# Fitting a minibinder to a DUF3788 family protein

The surface this binder covers is a patch of β-strands bearing exposed aromatic side chains, bordered by loops that mix charged and hydrophobic residues. It belongs to a DUF3788 family protein from Bacteroidota, and the binder is a helical chain of 64 residues. Every structure and outcome here reflects a prediction model's view of the interface rather than a laboratory measurement.

Target sequence: MNETMLLREKEVIPDDHTLEMAMGIVYPVYHKLMNIIKSEANGLTCQWNYYNDGKAWLMKAVWKKKTVFWLSVWEGYFKVGFFFTEKTITGIHELPISQMIKDSIPDARPVGRLIPLSINVEKTDQTDDLIQLVNYKKHLK

Starting binder: MKKISAEEVVELYNRYGIGFFKMFKFFGIELNDEFVESVIRQLDEDDQEYFLLIVEQYRKEQAQ

This is the structural model for those sequences.
Amino acid sequence: MNETMLLREKEVIPDDHTLEMAMGIVYPVYHKLMNIIKSEANGLTCQWNYYNDGKAWLMKAVWKKKTVFWLSVWEGYFKVGFFFTEKTITGIHELPISQMIKDSIPDARPVGRLIPLSINVEKTDQTDDLIQLVNYKKHLK
Amino acid sequence: MKKISAEEVVELYNRYGIGFFKMFKFFGIELNDEFVESVIRQLDEDDQEYFLLIVEQYRKEQAQ
């Protein structure tokens, strides 16, 4: 898999057309995820910003004032990143999600109290797991 | 010498708006876990997640 981050130009605004062109065959998965999380039932807002430091457009999915996940676009997939703590990561093992995600949780102690959980999204069948994680994160503390 | 402390990283970011990725490249910072933790402890919660995203991006680019 190529580890090339996309959407690196500030002037290339990540509107729907740009995202479709950048994501290609993965765009329908992104579009489905966005429709679900932004729905009235889930209520997330999505904010695209250009980060001059890393020279990339990144998206935050926010519930009220809580950042639920970060999204970045890569060649062949989009990456969804969650952050948890030692106390909040344990509940993930109880979620009805793939063992692959649970096995990706690092054994090493977190650095700075945060534990990243990162999912490379390539297929529609990953959407249910993402929604489980979104709902879990929304209702923490 | 281009050495920089975790406290200076946080000050440059918070007070002067200098980005983390730019600082890592300019100072040639060794991003061991101890240094990363020291920076995180001094950041607001909102900035801690962003910092970790930048650490991941920098490490991936250095590995290539």

All edits are in the binder, and each mutant is built on the best design so far.

## Mutant 1

We begin with p.Glu37Asn, p.Tyr50Phe and p.Ile54Met. Glu37 rests on target Gly112, Tyr50 lies against target Tyr51 and Trp70, and Ile54 grazes target Asp53 and Gly54.

On a first look, the edits seem to help predicted binding, and all are kept. Asn37 hydrogen-bonds to the backbone of target Gly112, Phe50 adds contact with target Asp53, and Met54 settles onto target Asp53 and Gly54. Closer contact with both loops plausibly explains the gain.

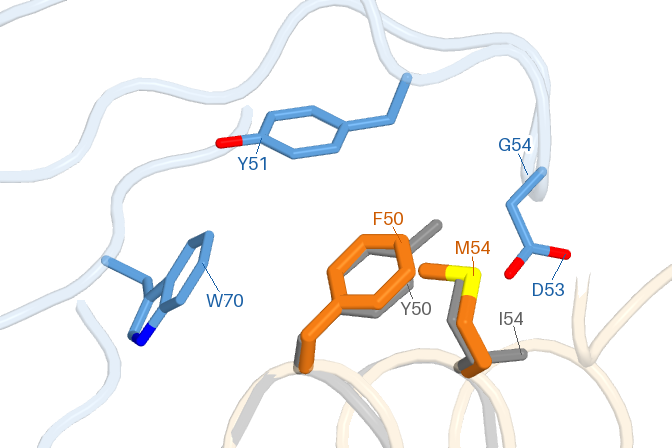
Binder edits p.Tyr50Phe and p.Ile54Met (old side chains gray, new ones orange), with target Tyr51, Asp53, Gly54 and Trp70 in blue. The close-ups each come from a single predicted structure, whose polar contacts are dashed; the text goes by what most predictions agree on, which may be fewer bonds.

## Mutant 2

Next come p.Leu53Met, p.Met54Ile and p.Glu56Met. Leu53 sits on target Trp70 and Phe83, Met54 covers target Asp53 and Gly54, and Glu56 has no steady partner.

This binder is predicted to underperform the best design so far and is set aside. Met53 keeps the aromatic contacts and Met56 reaches target Phe83 and Pro116, but Ile54 loses target Gly54. Shorter, branched isoleucine may cover that loop less well.

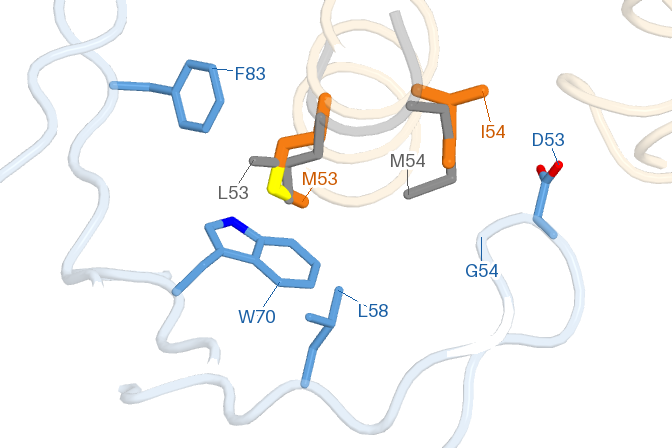
Edits p.Leu53Met and p.Met54Ile near target Asp53, Gly54, Trp70 and Phe83.

## Mutant 3

The edits are p.Gly19Leu, p.Val36Ile and p.Glu49Gln. Gly19 brushes target Asp53, and Val36 brushes target Val111. Glu49 lies on target Trp70 and Phe83, hydrogen-bonding to the tryptophan.

The modelled complex seems far more loosely bound, and the edits are dropped. The binder cannot be placed with confidence, so no contacts are available to explain the result.

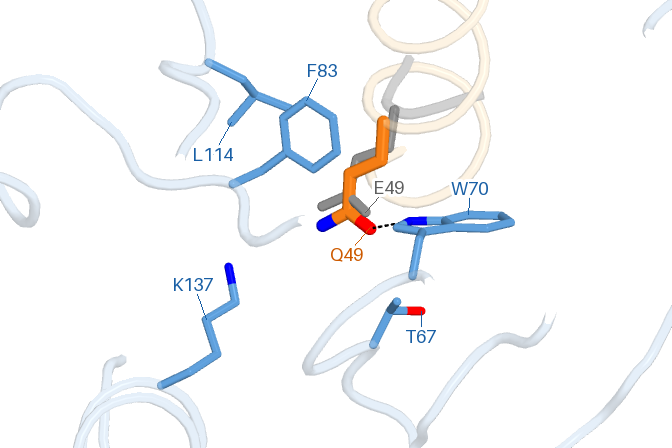
Edit p.Glu49Gln near target Trp70, Phe83 and Lys137.

## Mutant 4

This mutant combines p.Arg41Asp, p.Leu52Val and p.Glu56Gln. Leu52 touches target Phe83 and Leu114, while Arg41 and Glu56 lack steady partners.

The complex is predicted to form more readily, and these edits carry forward. The binder shifts: Asp41 pairs with target Arg113, Val52 adds target Val111, and Gln56 meets target Pro116. Binder Asp46 also forms a salt bridge to target Lys60, and Asn37 hydrogen-bonds to the backbone of target Arg113. Charge matching and a smaller residue at 52 may together allow better seating.

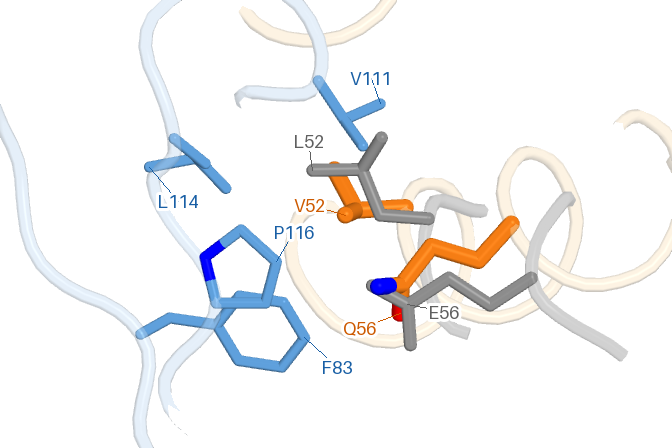
Edits p.Leu52Val and p.Glu56Gln near target Phe83, Val111, Leu114 and Pro116.

## Mutant 5

Here we have p.Phe20Glu, p.Glu49Gly and p.Phe50Met. The Phe20 backbone hydrogen-bonds to target Asp53, and Phe50 touches target Tyr51, Asp53 and Trp70. Glu49, still on target Trp70 and Phe83, now also pairs with target Lys137.

Grafting these on greatly loosens the predicted grip, so they are discarded. Gly49 scarcely reaches the aromatics, Met50 retains only target Tyr51, and the backbone bonds from binder positions 20 and 21 to target Asp53 disappear. Uncovering target Trp70 is probably costly, and Glu20 brings a negative charge near an aspartate.

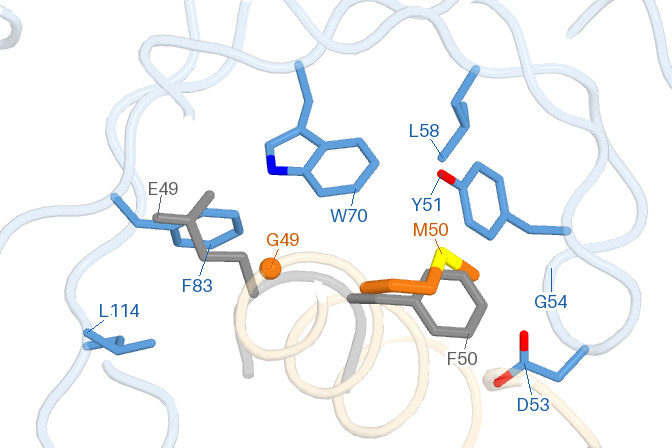
Edits p.Phe50Met and p.Glu49Gly near target Tyr51, Trp70 and Phe83.

## Mutant 6

The edits are p.Leu53Met and p.Gln57Glu. Leu53 lies across target Trp70 and Phe83, and Gln57 only skims target Gly54.

The pair seems to help predicted binding and is kept. Met53 touches the same rings, and Glu57 has no steady partner, so the contacts leave the gain unexplained. Met53 also appeared in mutant 2, which suggests that its companions or the earlier pose caused that loss.

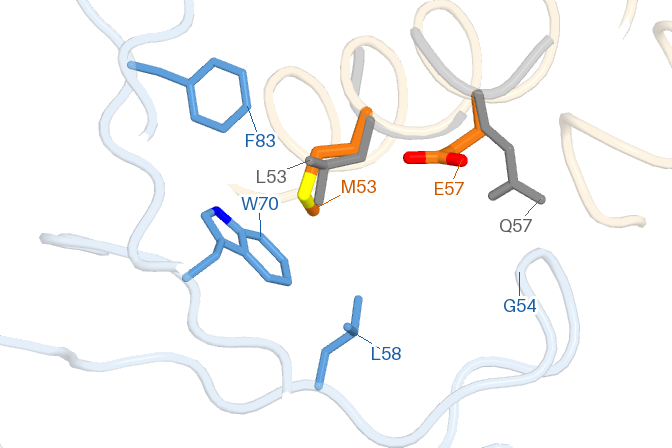
Edits p.Leu53Met and p.Gln57Glu near target Gly54, Leu58, Trp70 and Phe83.

## Mutant 7

Now come p.Phe20Lys, p.Asp33His and p.Glu49Asp. Phe20 bonds through its backbone to target Asp53, Asp33 grazes target Gly112, and Glu49 engages target Trp70, Phe83 and Lys137.

This binder underperforms the best design so far in the prediction and is dropped. His33 rests on target Gly112, and binder Gly19 gains backbone bonds to target Asn52 and Asp53. However, Lys20 loses its bond, binder Lys22 approaches target Lys55, and the shorter Asp49 loses target Lys137. Less favorable electrostatics may outweigh the additions.

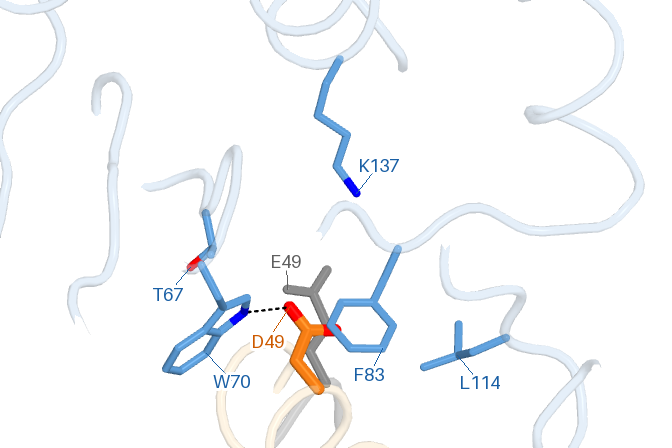
Edit p.Glu49Asp near target Trp70, Phe83 and Lys137.

## Mutant 8

This mutant pairs p.Phe20Ile with p.Asp41Leu. Phe20 holds target Asp53 through its backbone, and Asp41 forms a salt bridge with target Arg113.

With these edits the modelled complex seems much looser, and neither is kept. Ile20 preserves the backbone bond, but Leu41 finds no partner and binder Ile40 leaves target Leu114. Losing the charge pair is a likely cause, although phenylalanine at 20 may also support the binder's fold.

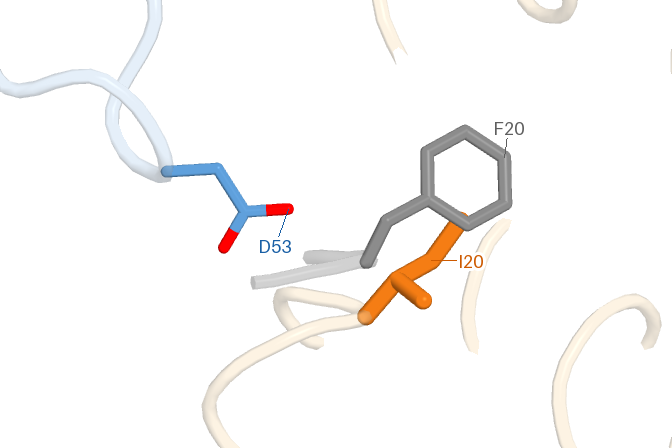
Edit p.Phe20Ile beside target Asp53.

## Mutant 9

The edits are p.Val36Ile, p.Ile40Tyr and p.Phe50Tyr. Val36 touches target Val111 and Gly112, Ile40 touches target Arg113 and Leu114, and Phe50 touches target Tyr51, Asp53 and Trp70.

The complex is expected to form far less readily, so the set is rejected. Ile36 loses target Gly112 as Tyr40 spreads onto it, and Tyr50 loses target Asp53. Binder Asn37 also gives up its bond to the target Arg113 backbone. A bulky ring at 40 may displace its neighbors from this loop.

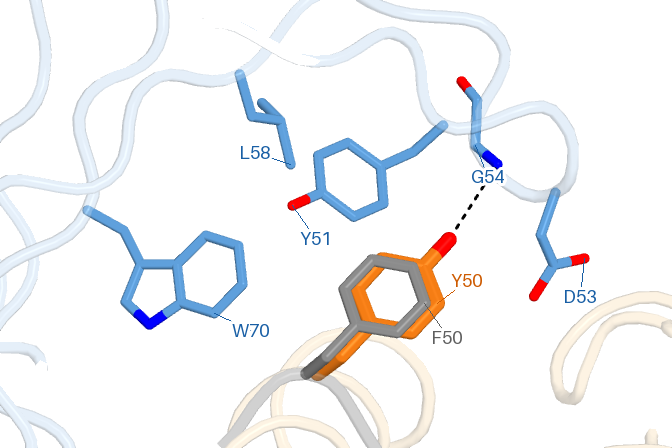
Edit p.Phe50Tyr near target Tyr51, Asp53 and Trp70.

## Mutant 10

Next are p.Gly19His, p.Val36Trp and p.Gln48Phe. Gly19 skims target Asp53, Val36 sits on target Val111 and Gly112, and Gln48 brushes target Arg113 and Leu114.

Adding these sharply weakens the predicted grip, and they are dropped. Phe48 gains target Leu114, but Trp36 keeps only target Val111 and His19 has no steady contact. Binder Phe20 and Phe21 both release target Asp53. Glycine may permit a loop shape that presents their backbone, though the other large side chains could also disturb the fit.

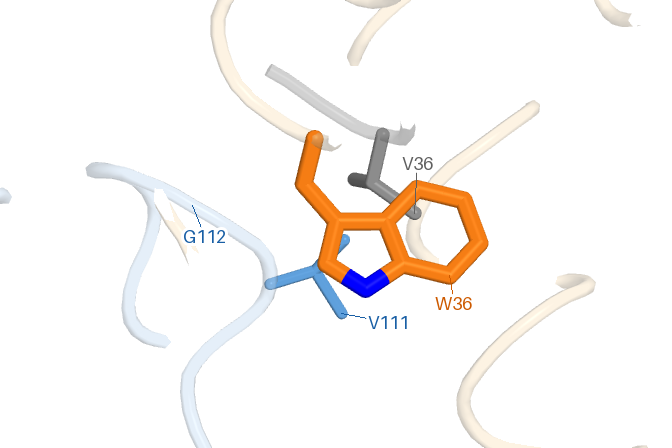
Edit p.Val36Trp near target Val111 and Gly112.

## Mutant 11

The edits p.Asn37Asp, p.Glu49Gln and p.Gln56Glu change charge with little change in shape. Asn37 contacts target Gly112 and bonds to the target Arg113 backbone. Glu49 engages target Trp70, Phe83 and Lys137, and Gln56 touches target Val111 and Pro116.

The swaps seem to hurt predicted binding and are not kept. Most contacts survive, but neutral Gln49 loses the salt bridge, and binder Phe21 stops packing against target Asp53. New carboxylates at 37 and 56 may also shed water without finding a compensating charge.

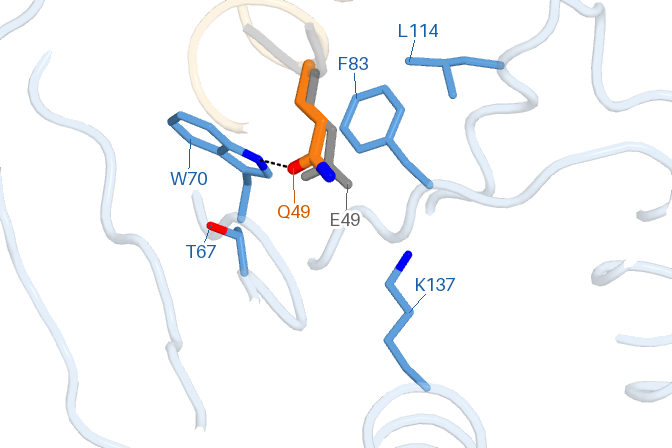
Edit p.Glu49Gln beside target Trp70, Phe83 and Lys137.

## Mutant 12

Here the edits are p.Val36Thr, p.Glu49Asp and p.Val52Tyr. Val36 lies on target Val111 and Gly112, Glu49 engages target Trp70, Phe83 and Lys137, and Val52 nestles among target Phe83, Val111 and Leu114.

This binder is predicted to fall far short of the best design so far and is discarded. Thr36 bonds to the target Gly112 backbone, while Tyr52 adds target Pro110, Pro116 and a bond to the target Arg109 backbone. Yet Asp49 loses target Lys137, and binder Gln56 leaves target Pro116. Tyrosine may be too large here, despite its extra contacts.

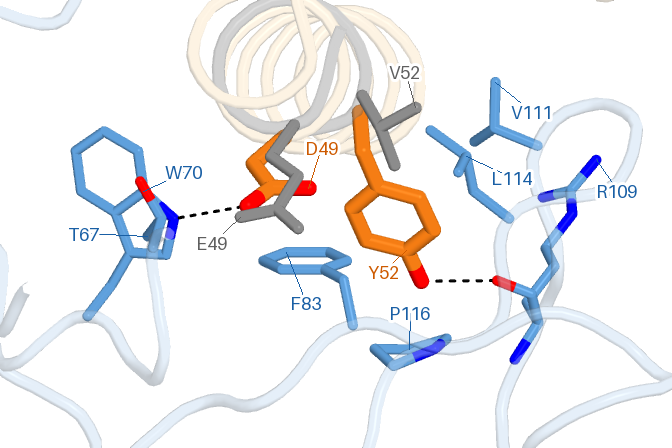
Edits p.Val52Tyr and p.Glu49Asp near target Trp70, Phe83, Arg109, Val111 and Pro116.

## Mutant 13

The edits are p.Ile40Phe and p.Asp41Glu. Ile40 rests on target Arg113 and Leu114, while Asp41 pairs with that arginine.

The modelled complex seems more loosely bound, and the pair is dropped. Glu41 keeps the salt bridge and Phe40 extends to target Gly112, but binder Val36 loses target Val111, and Asn37 loses its bond to the target Arg113 backbone. As in mutant 9, a ring at 40 appears to crowd its neighbors.

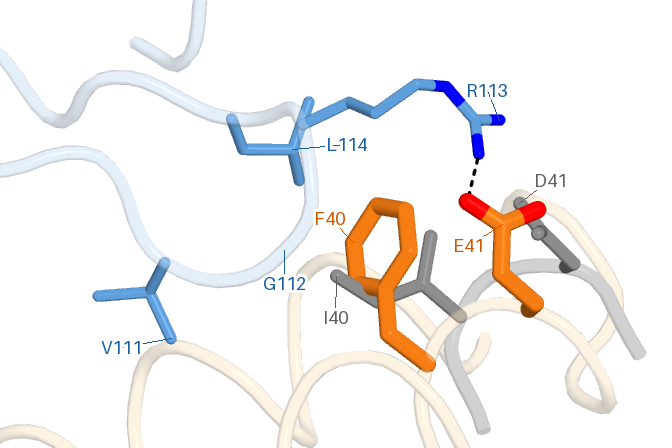
Edits p.Ile40Phe and p.Asp41Glu along target Val111, Gly112, Arg113 and Leu114.

## Mutant 14

This mutant carries p.Phe20Lys, p.Phe21Asn and p.Phe50Trp. Phe20 and Phe21 bond through their backbones to target Asp53, which Phe21 also leans on. Phe50 touches target Tyr51, Asp53 and Trp70.

The complex is predicted to form much less readily, so none is kept. Trp50 trades target Asp53 for Leu58, while Lys20 and Asn21 have no steady contacts. Since even the backbone bonds vanish, the phenylalanines may help hold that segment in position.

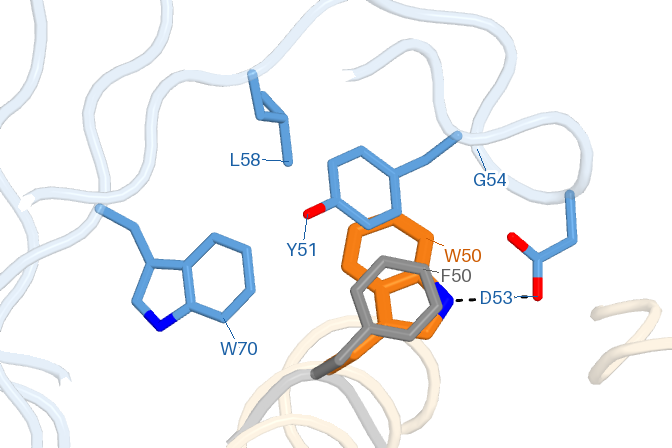
Edit p.Phe50Trp near target Tyr51, Asp53, Leu58 and Trp70.

## Mutant 15

The edits p.Asp41Gln and p.Glu49Gln replace acids with amides. Asp41 pairs with target Arg113, and Glu49 pairs with target Lys137 while lying on target Trp70 and Phe83.

Grafting these on loosens the predicted grip, and both are dropped. Gln49 retains the aromatic contacts and hydrogen bond, but both salt bridges go, and binder Ile40 leaves target Leu114. Charge seems to matter at one or both positions.

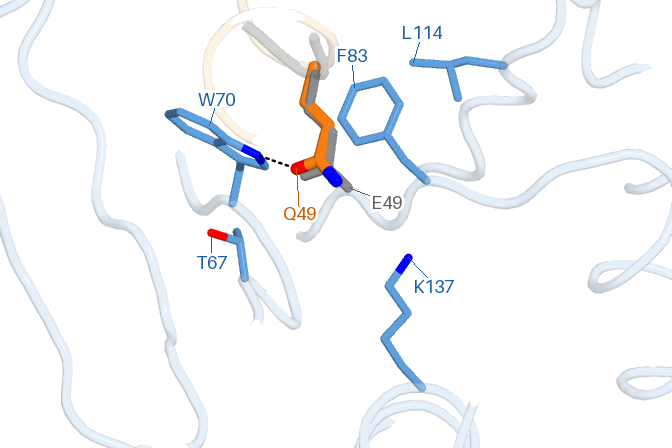
Edit p.Glu49Gln with target Thr67, Trp70, Phe83 and Lys137.

## Mutant 16

The edits are p.Val36Ile, p.Ile40Leu and p.Phe50Leu. Val36 touches target Val111 and Gly112, Ile40 touches target Arg113 and Leu114, and Phe50 touches target Tyr51, Asp53 and Trp70.

These seem to help predicted binding and are kept. Ile36 and Leu40 retain their partners, and Leu50 stays on target Tyr51 and Trp70. Some contacts disappear, including the Glu49 salt bridge to target Lys137, which is therefore not essential. Subtler shape matching may be responsible, but the contacts do not explain the gain.

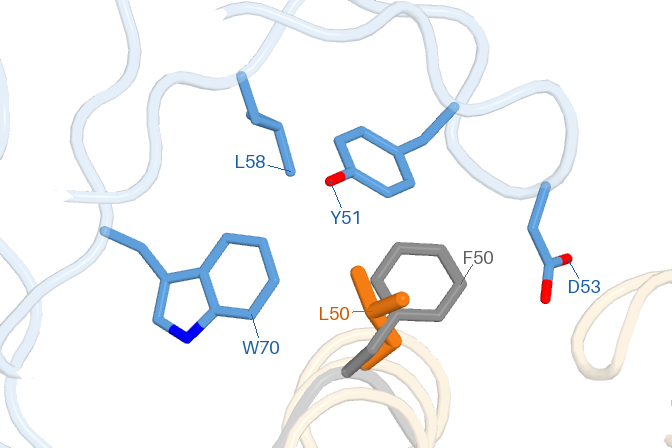
Edit p.Phe50Leu near target Tyr51, Leu58 and Trp70.

## What this target wants from a binder

Mutant 16, which builds on mutants 1, 4 and 6, is the best design overall. It is predicted to bind far better than the start, with a confidently modelled interface.

Final binder: MKKISAEEVVELYNRYGIGFFKMFKFFGIELNDEFINSVLDQLDEDDQELFVMMVQEYRKEQAQ

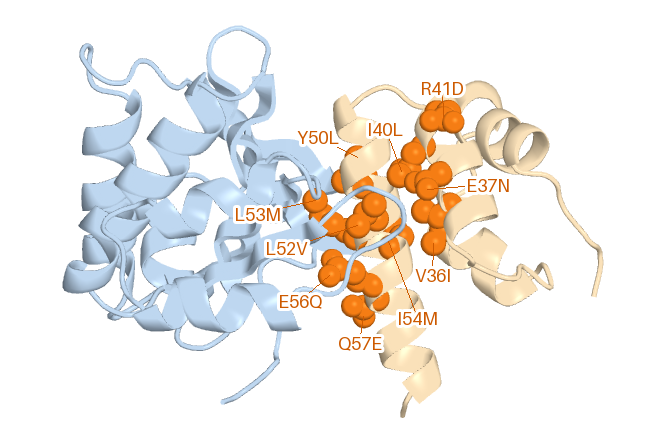
The final complex, with the target pale blue, the binder pale orange and side chains that differ from the start as orange spheres.

Edits always came in groups, so preferences at single positions are inferences. Over target Tyr51, Trp70 and Phe83, the predictions favor leucine or phenylalanine at binder position 50, methionine at 53, and glutamate at 49, which hydrogen-bonds to the tryptophan. Every mutant replacing Glu49 fared worse. Alongside, binder Asp46 pairs with target Lys60, and binder Lys60 with target Glu3.

Along the target loop from Val111 to Leu114, they favor modest aliphatic side chains: Ile36, Leu40 and Val52. Binder Asn37 bonds to the loop's backbone, Asp41 complements target Arg113, and Gln56 rests on target Pro116.

At target Asp53 and Gly54, they favor methionine at binder position 54 and an intact Gly19, Phe20 and Phe21, with the phenylalanines bonding through their backbones.

The predictions argue against aromatic rings at 36, 40 or 52, removing the acid at 41, and disturbing positions 19 to 21. On this surface, side chains that fit without displacing their neighbors appear to serve better than larger ones that touch more.